Engineer: Which surface of the target does this minibinder cover?

Analyst: It lies across an internal loop and the C-terminal tail of a thioesterase domain-containing protein from Polyporales. Nothing here is measured in a lab: structures and outcomes alike are computed predictions.

Engineer: The target sequence is: MTTDSENLLGPTMRSAKGNVPQSIKDSLAEWYSGAADLHRFAAPIARRLEATEMSVYDKTEEPGKKEAKMVFEIDVTEDMCNFGNSVHGGCSAFLIDLCSSLAISLLATQEPKRNVHVHVSLVLNTTYHAPAPLGCRLKIVNTTMALGGRVMTARAEIYDITHNRLVASGVHIKMPPSAPKL

The starting binder is: GALLRFGKAQLNANLYDLPYLLYMFLQRVKVKIRREGISKEEREEFLEVLDEIDEKLSEKAKEEDVDKEDEKQIKLAKKIIKKIKEVLRAAQ

Co-folded model of the target and the binder:
């Protein structure tokens, strides 16, 4: 266990299971470690995410295409909860947003001439299935669905693995931003 | 600090992300100067990082497999670097 309990995401990406080369795990971990330290929305929650899997698979339904899978875990703490001590719906949406974005970035590393990290969101669709209480452990499973010319899509599922139930699911649609104007 | 570390990270950035990341760096440098100011030592550290990125972009531009789209990204990144240097040099 690291003595820096404020940031688990980068280190756990470096040690995550999965079939992706270590150089790609290291590259993503380094980028997120640098960017995550600069006053990001919900940074304390993001820093506690633990990456457990980083994988790229051939898509059975689209021969020649690939899909990325990224899995994260996190313990539910009070700062993630509503007044009823269950995970706030906004927190679930945030986790889907961030974790599905990382899956899209992983897949983007497999393609030349594509933005890997810098994208904007078009759609963040979230469905809530069950509450997840304070103190439970969440597992967040993210799989890319499509990586088109501009539009990139991933799905996410949040499970409460302490109580064995689906908490939330979503679809996240992103695209590269417009060119910077000086 | 954290901003200098962000700047240094761009030495290894993907070419197609890089113009946007440098633009983000520009905006954060402007905020830092306005809110805290910048010492001579800090300014030189930022300028050195920008020079390293610019040199790496020049080396990339000479590679055999560079096409027109790559050149467009390199040009845009260099333009933003120039703007960041202007902001840094204008600071007191």
């Amino acid at each position: 266990m690291t003595t820096d309990s404020e940031n688990l995401l980068g280190p756990t990406m470096r040690s995550a299971k999965g079939n992706v080369p270590q150089s790609i795990k290291d590259s993503l971990a380094e980028w997120y470690s640098g960017a995550a330290d600069l006053h990001r929305f919900a940074a304390p929650i993001a820093r506690r995410l633990e990456a457990t899997e980083m994988s790229v698979y051939d898509k059975t339904e689209e021969p020649g295409k690939k899909e990325a899978k990224m899995v994260f875990e996190i313990d539910v703490t009070e700062d993630m909860c509503n007044f009823g001590n269950s995970v706030h719906g906004g927190c679930s949406a945030f986790l889907i947003d961030l974790c599905s974005s990382l899956a899209i970035s992983l897949l983007a590393t497999q393609e030349p001439k594509r933005n890997v990290h810098v994208h904007v969101s078009l759609v963040l669709n979230t469905t809530y299935h069950a509450p997840a209480p304070l103190g439970c452990r969440l597992k967040i499973v993210n799989t890319t669905m499509a990586l088109g010319g501009r539009v990139m899509t991933a799905r996410a599922e949040i499970y409460d693995i302490t109580h064995n139930r689906l908490v939330a699911s979503g679809v996240h649609i992103k695209m590269p931003p417009s060119a910077p104007k000086l | 600090g954290a901003l200098l570390r962000f700047g240094k990270a761009q030495l290894n950035a993907n070419l197609y992300d890089l113009p946007y990341l440098l633009y983000m760096f520009l905006q954060r440098v402007k905020v830092k100067i306005r809110r805290e100011g910048i010492s001579k030592e800090e300014r030189e550290e930022f300028l050195e990082v920008l020079d390293e990125i610019d040199e790496k972009l020049s080396e990339k531009a000479k590679e055999e497999d560079v096409d027109k789209e790559d050149e467009k990204q390199i040009k845009l990144a260099k333009k933003i670097i120039k703007k960041i240097k202007e902001v840094l040099r204008a600071a007191q």

How do they meet?

Analyst: Binder Asp17, in helix 2, hydrogen-bonds to the target loop's backbone at Val116, His117 and Val118. Binder Asn14 and Tyr16 also hold that loop, while Asp67 and Asp70 form salt bridges with target Lys113. The binder's Tyr20, Tyr23, Lys79 and Ile80 rest against the tail.

Engineer: With that as the baseline, what do Ala9→Leu and Leu76→Met do?

Analyst: This mutant comes out ahead in the prediction and becomes the baseline. In helix 1, Ala9 has no stable contact, whereas leucine reaches target Glu30, Trp31 and Ala35. Position 76, in helix 4, gives up a faint touch on target Pro180. Added hydrophobic packing probably explains the gain, though neither mutation appears alone.

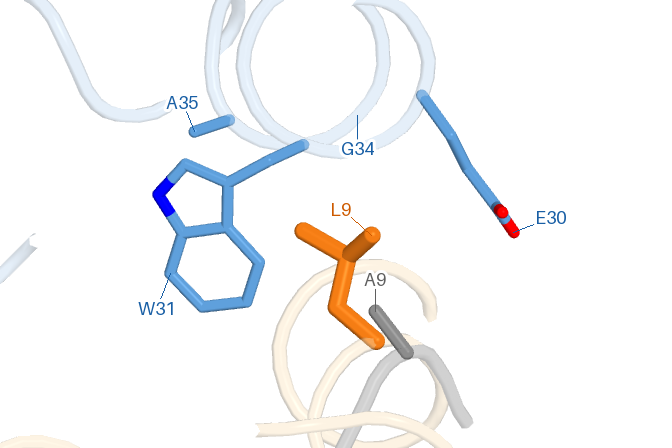
Ala9→Leu, with the old side chain gray, the new one orange, and target Glu30, Trp31, Gly34 and Ala35 blue. These views use one predicted model apiece and draw its polar contacts as dashes; the discussion ignores those that don't recur across predictions.

Engineer: What about Phe6→Leu with Asp17→Ile?

Analyst: The pair is predicted to be severely damaging. Position 6 still meets target Leu38, but isoleucine's side chain cannot hydrogen-bond and keeps only packing against target His117. Binder Tyr16 also loses its backbone bond to target Asn115. Losing this polar network is the likely cause.

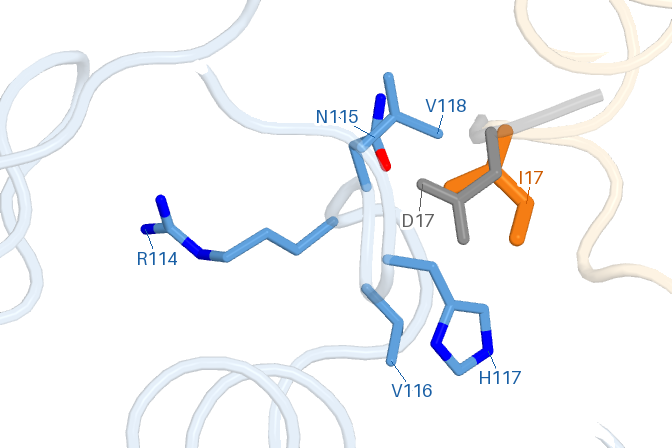
Asp17→Ile beside target Arg114 through Val118.

Engineer: And Asp17→Asn with Asp67→Glu?

Analyst: That mutant comes out far behind. Glu67, in a binder loop, keeps the salt bridge to target Lys113, although binder Asp70 loses its own. Asn17 hydrogen-bonds only to target Val116. An amide may suit a run of backbone NH groups less well than a charged carboxylate.

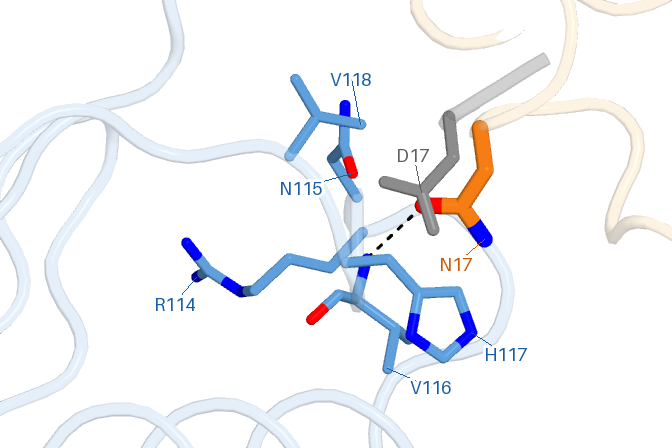
Asp17→Asn with target Arg114 through Val118.

Engineer: How do Arg5→His and Leu21→Tyr fare?

Analyst: Together they are predicted to be damaging. In helix 1, position 5 trades a salt bridge with target Asp37 for contact with target Gly34. In helix 2, Tyr21 keeps leucine's target partners, Trp31 and Val118, adding His117 and a hydrogen bond to Trp31. The lost charge pair may outweigh those additions.

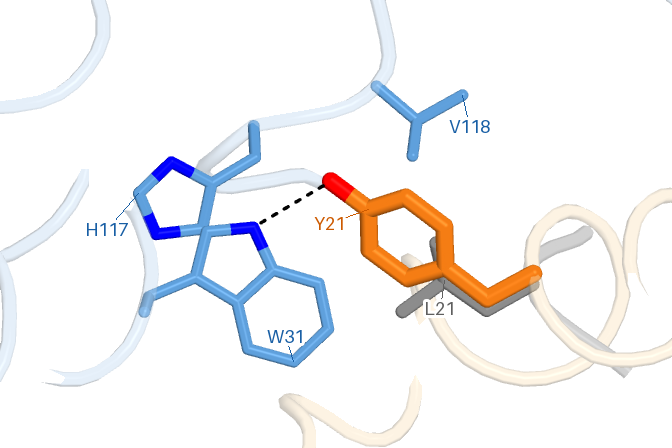
Leu21→Tyr among target Trp31, His117 and Val118.

Engineer: What happens with Asn14→Pro and Met76→Ser?

Analyst: They are predicted to be tolerated, but without a gain the baseline stays. Proline preserves the binder loop's contact with target Val116 and adds His117. Neither side chain at 76 holds the target steadily.

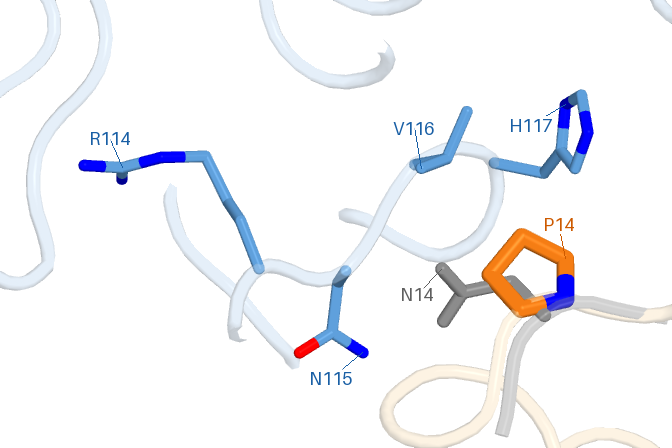
Asn14→Pro alongside target Arg114 through His117.

Engineer: And Ala2→Pro with Val31→Ala?

Analyst: The prediction is essentially unchanged. Position 2, in helix 1, grazes target Leu38 instead of Asp37, and position 31, in helix 2, has no lasting contact either way.

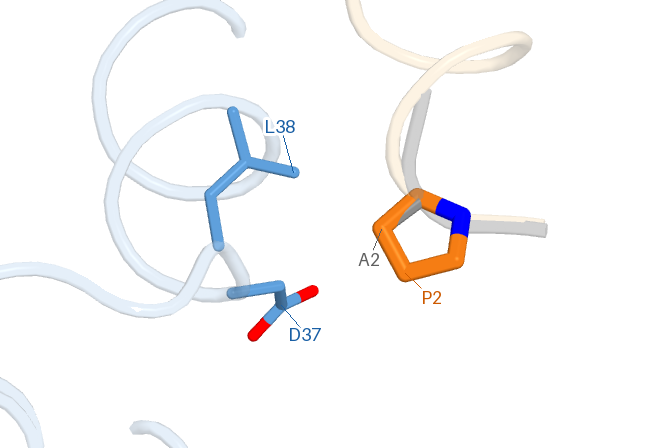
Ala2→Pro near target Asp37 and Leu38.

Engineer: What of Arg5→Met with Asp17→Asn?

Analyst: This one comes out behind. Methionine drops the salt bridge to target Asp37, though binder Arg28 picks one up there. Asn17 bonds to the backbone of target Val116 and His117 but lets go of Val118. Either lost charge could contribute.

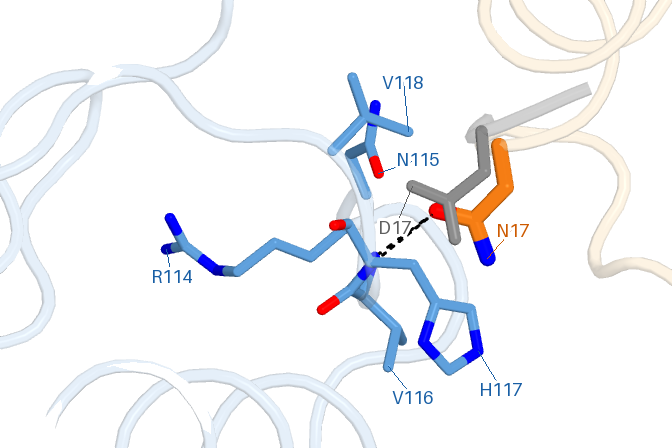
Asp17→Asn facing target Arg114 through Val118.

Engineer: How about Ala2→Gly and Pro19→Ser?

Analyst: The mutant is about level with the baseline. Before and after, position 2 only brushes target Asp37, as position 19 in helix 2 does target Pro180, so little seems to depend on them.

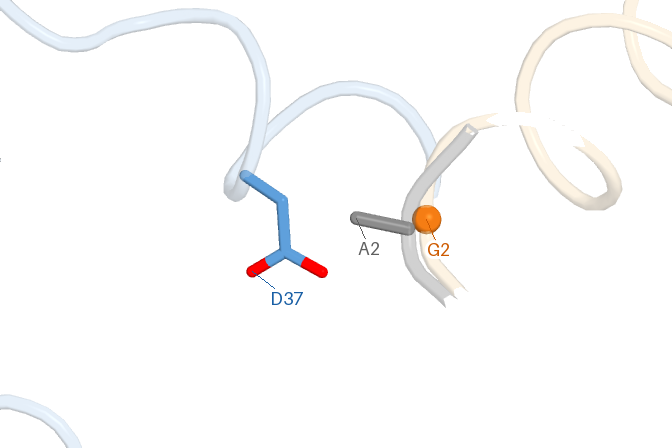
Ala2→Gly next to target Asp37.

Engineer: And Leu21→Ala with Tyr23→Leu?

Analyst: This helix 2 pair is predicted to be tolerated, with no gain. Ala21 keeps target Trp31 but loses Val118. Leu23 keeps target Pro180 but loses Leu182 and the hydrogen bond to Lys181's backbone. New contacts elsewhere, including binder Phe6 against target Trp31, may compensate.

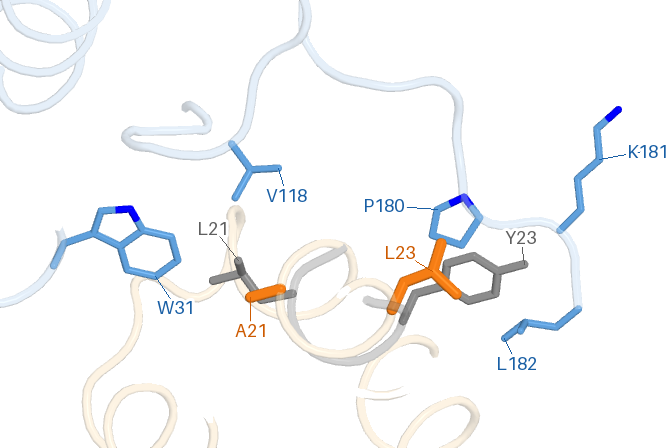
Tyr23→Leu and Leu21→Ala with target Trp31, Val118 and Pro180 through Leu182.

Engineer: What do Asp17→Tyr and Lys79→Tyr give?

Analyst: They come out far behind in the prediction. Position 79, in helix 4, still leans on target Leu182. Tyr17 hydrogen-bonds to target His117, but aspartate's bonds to the loop backbone disappear. A bulky ring seems a poor substitute for the compact carboxylate.

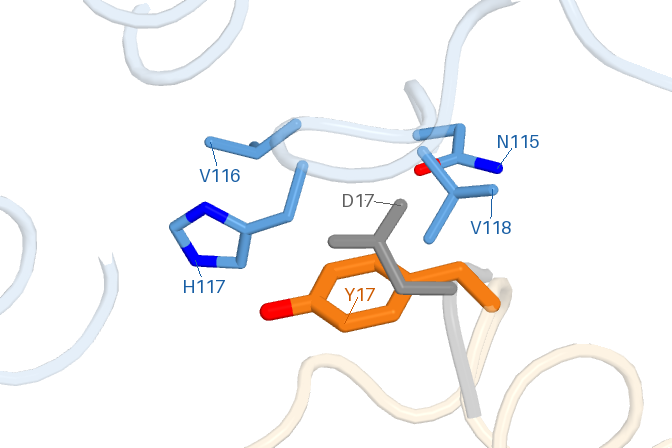
Asp17→Tyr beside target Asn115 through Val118.

Engineer: And Asn12→Gly with Leu26→Phe?

Analyst: The predicted effect is neutral. Only marginal contacts vanish: that of Asn12, in helix 1, with target Glu30, and that of Leu26, in helix 2, with target Leu182.

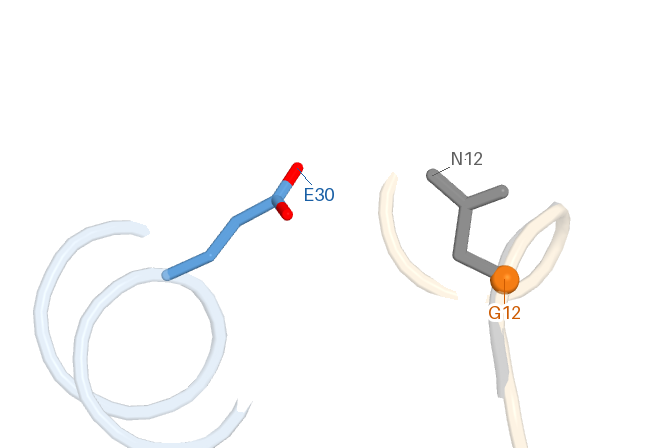
Asn12→Gly near target Glu30.

Engineer: What about Leu11→Lys and Asn14→Thr?

Analyst: The pair is predicted to be tolerated, leaving the baseline in place. Position 11, in helix 1, has no firm target contact in either form. Thr14 merely skims target Arg114 and Val116, so asparagine's closer fit against Val116 appears dispensable.

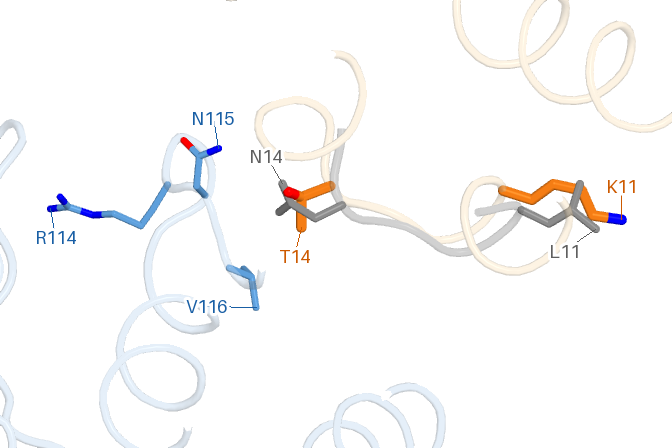
Asn14→Thr and Leu11→Lys with target Arg114 through Val116.

Engineer: How do Leu18→Ile and Arg28→His fare?

Analyst: They come out about even with the baseline. Both sit in helix 2, where position 18 remains without a stable target partner. His28 removes a positive charge near target Arg40 and lightly touches target Leu38, but any relief of repulsion brings no net gain.

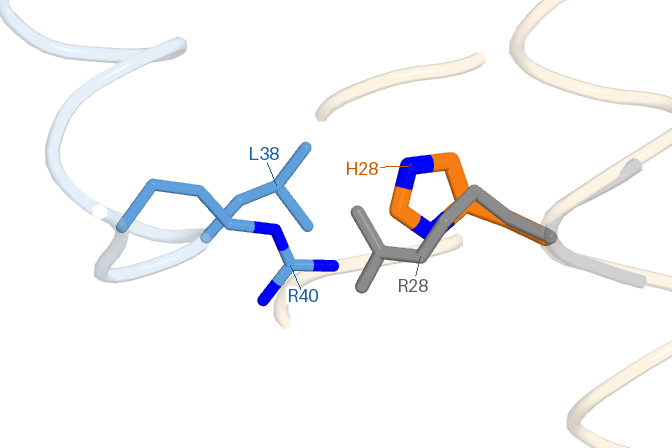
Arg28→His near target Leu38 and Arg40.

Engineer: And Pro19→Leu with Leu21→Ile?

Analyst: This mutant is predicted to be damaging. Leu19 sits more closely on target Pro180, while Ile21 loses target Val118 and binder Tyr23 loses target Leu182. Those losses are tolerated in the Ala21 and Leu23 mutant, so the contacts do not clearly explain this result.

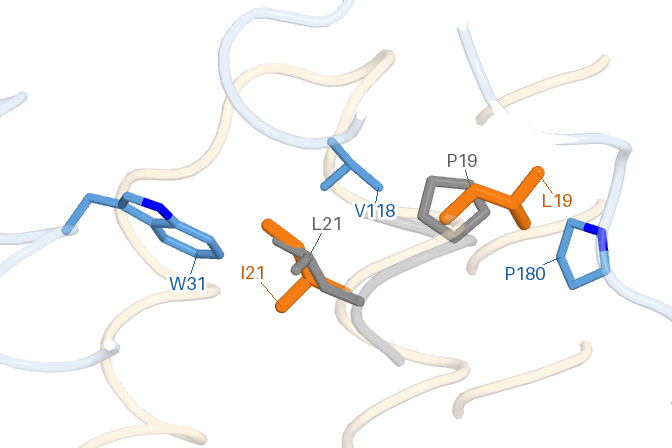
Leu21→Ile and Pro19→Leu with target Trp31, Val118 and Pro180.

Engineer: What happens with Phe6→Ile and Asp17→Gly?

Analyst: The pair comes out behind. Position 6 shifts from target Leu38 to Ala36. Glycine, lacking a side chain, just grazes target Asn115 and His117, and the missing aspartate hydrogen bonds are again a plausible cause.

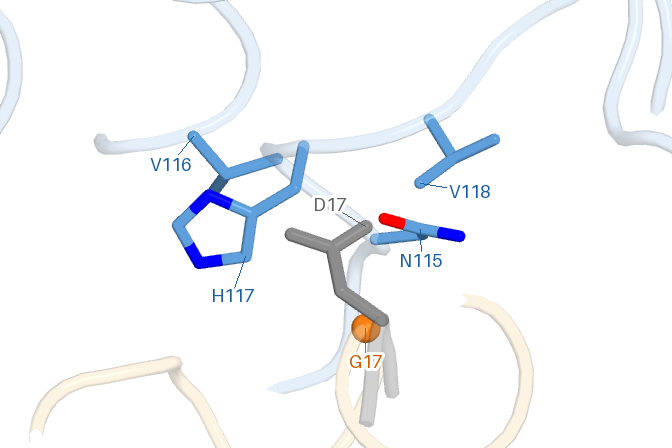
Asp17→Gly alongside target Asn115 through Val118.

Engineer: And Leu21→Ala with Arg28→His?

Analyst: The combination is predicted to be advantageous and becomes the baseline. Ala21 eases away from target Trp31 and Val118, His28 settles against target Leu38 without arginine's like charge near target Arg40, and binder Phe6 gains target Ala35. Less bulk and less repulsion may help the helices seat together. Each mutation comes out level with a different partner, so neither earns the credit alone.

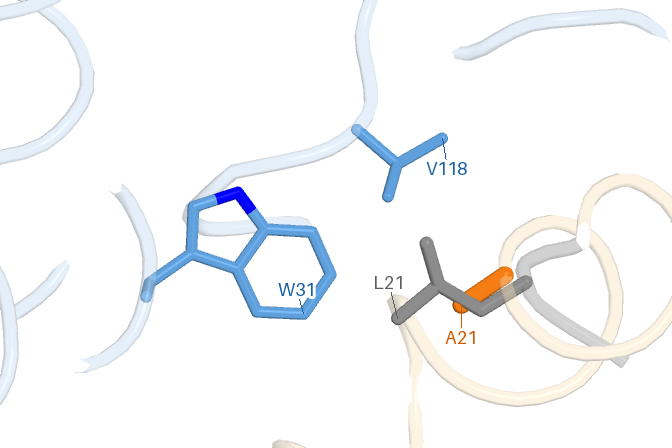
Leu21→Ala beside target Trp31 and Val118.

Engineer: Which design is best overall?

Analyst: That baseline, carrying Ala9→Leu, Leu21→Ala, Arg28→His and Leu76→Met. It comes out far ahead of the start, with a confidently predicted interface.

Its sequence is: GALLRFGKLQLNANLYDLPYALYMFLQHVKVKIRREGISKEEREEFLEVLDEIDEKLSEKAKEEDVDKEDEKQIKMAKKIIKKIKEVLRAAQ

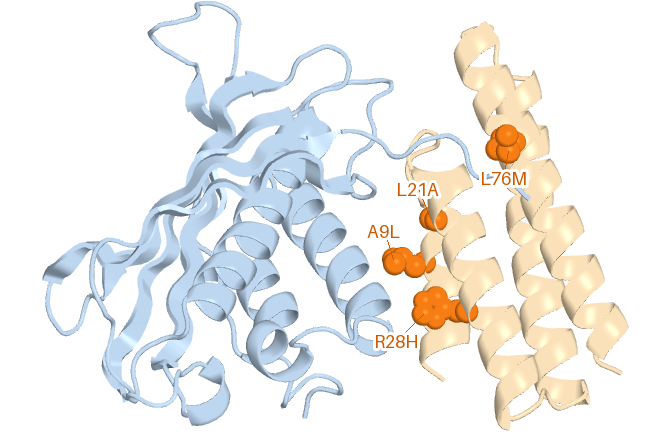
The final complex, with the target pale blue, the binder pale orange, and side chains that differ from the start as orange spheres.

Engineer: So what does this target want from a binder?

Analyst: The predictions favor aspartate at binder position 17, bonding to the target backbone from Val116 to Val118. Every mutant replacing it falls behind, although each also carries another mutation. Nearby, the best design keeps binder Tyr16 on target Asn115 and acidic residues at 67 and 70 facing target Lys113.

On the target's helical patch around Trp31 and Leu38, the predictions favor hydrophobic packing from binder Phe6 and Leu9, with binder Arg5 paired to target Asp37, and alanine at 21 together with histidine at 28. The tail stays covered by the binder's aromatic Tyr20 and Tyr23, along with Lys79 and Ile80.

Binder positions 2, 11, 12, 14, 18, 26 and 31 tolerate the substitutions tried. The predictions argue against replacing Asp17 and, less firmly, against removing Arg5, putting tyrosine or isoleucine at 21, or putting leucine at 19.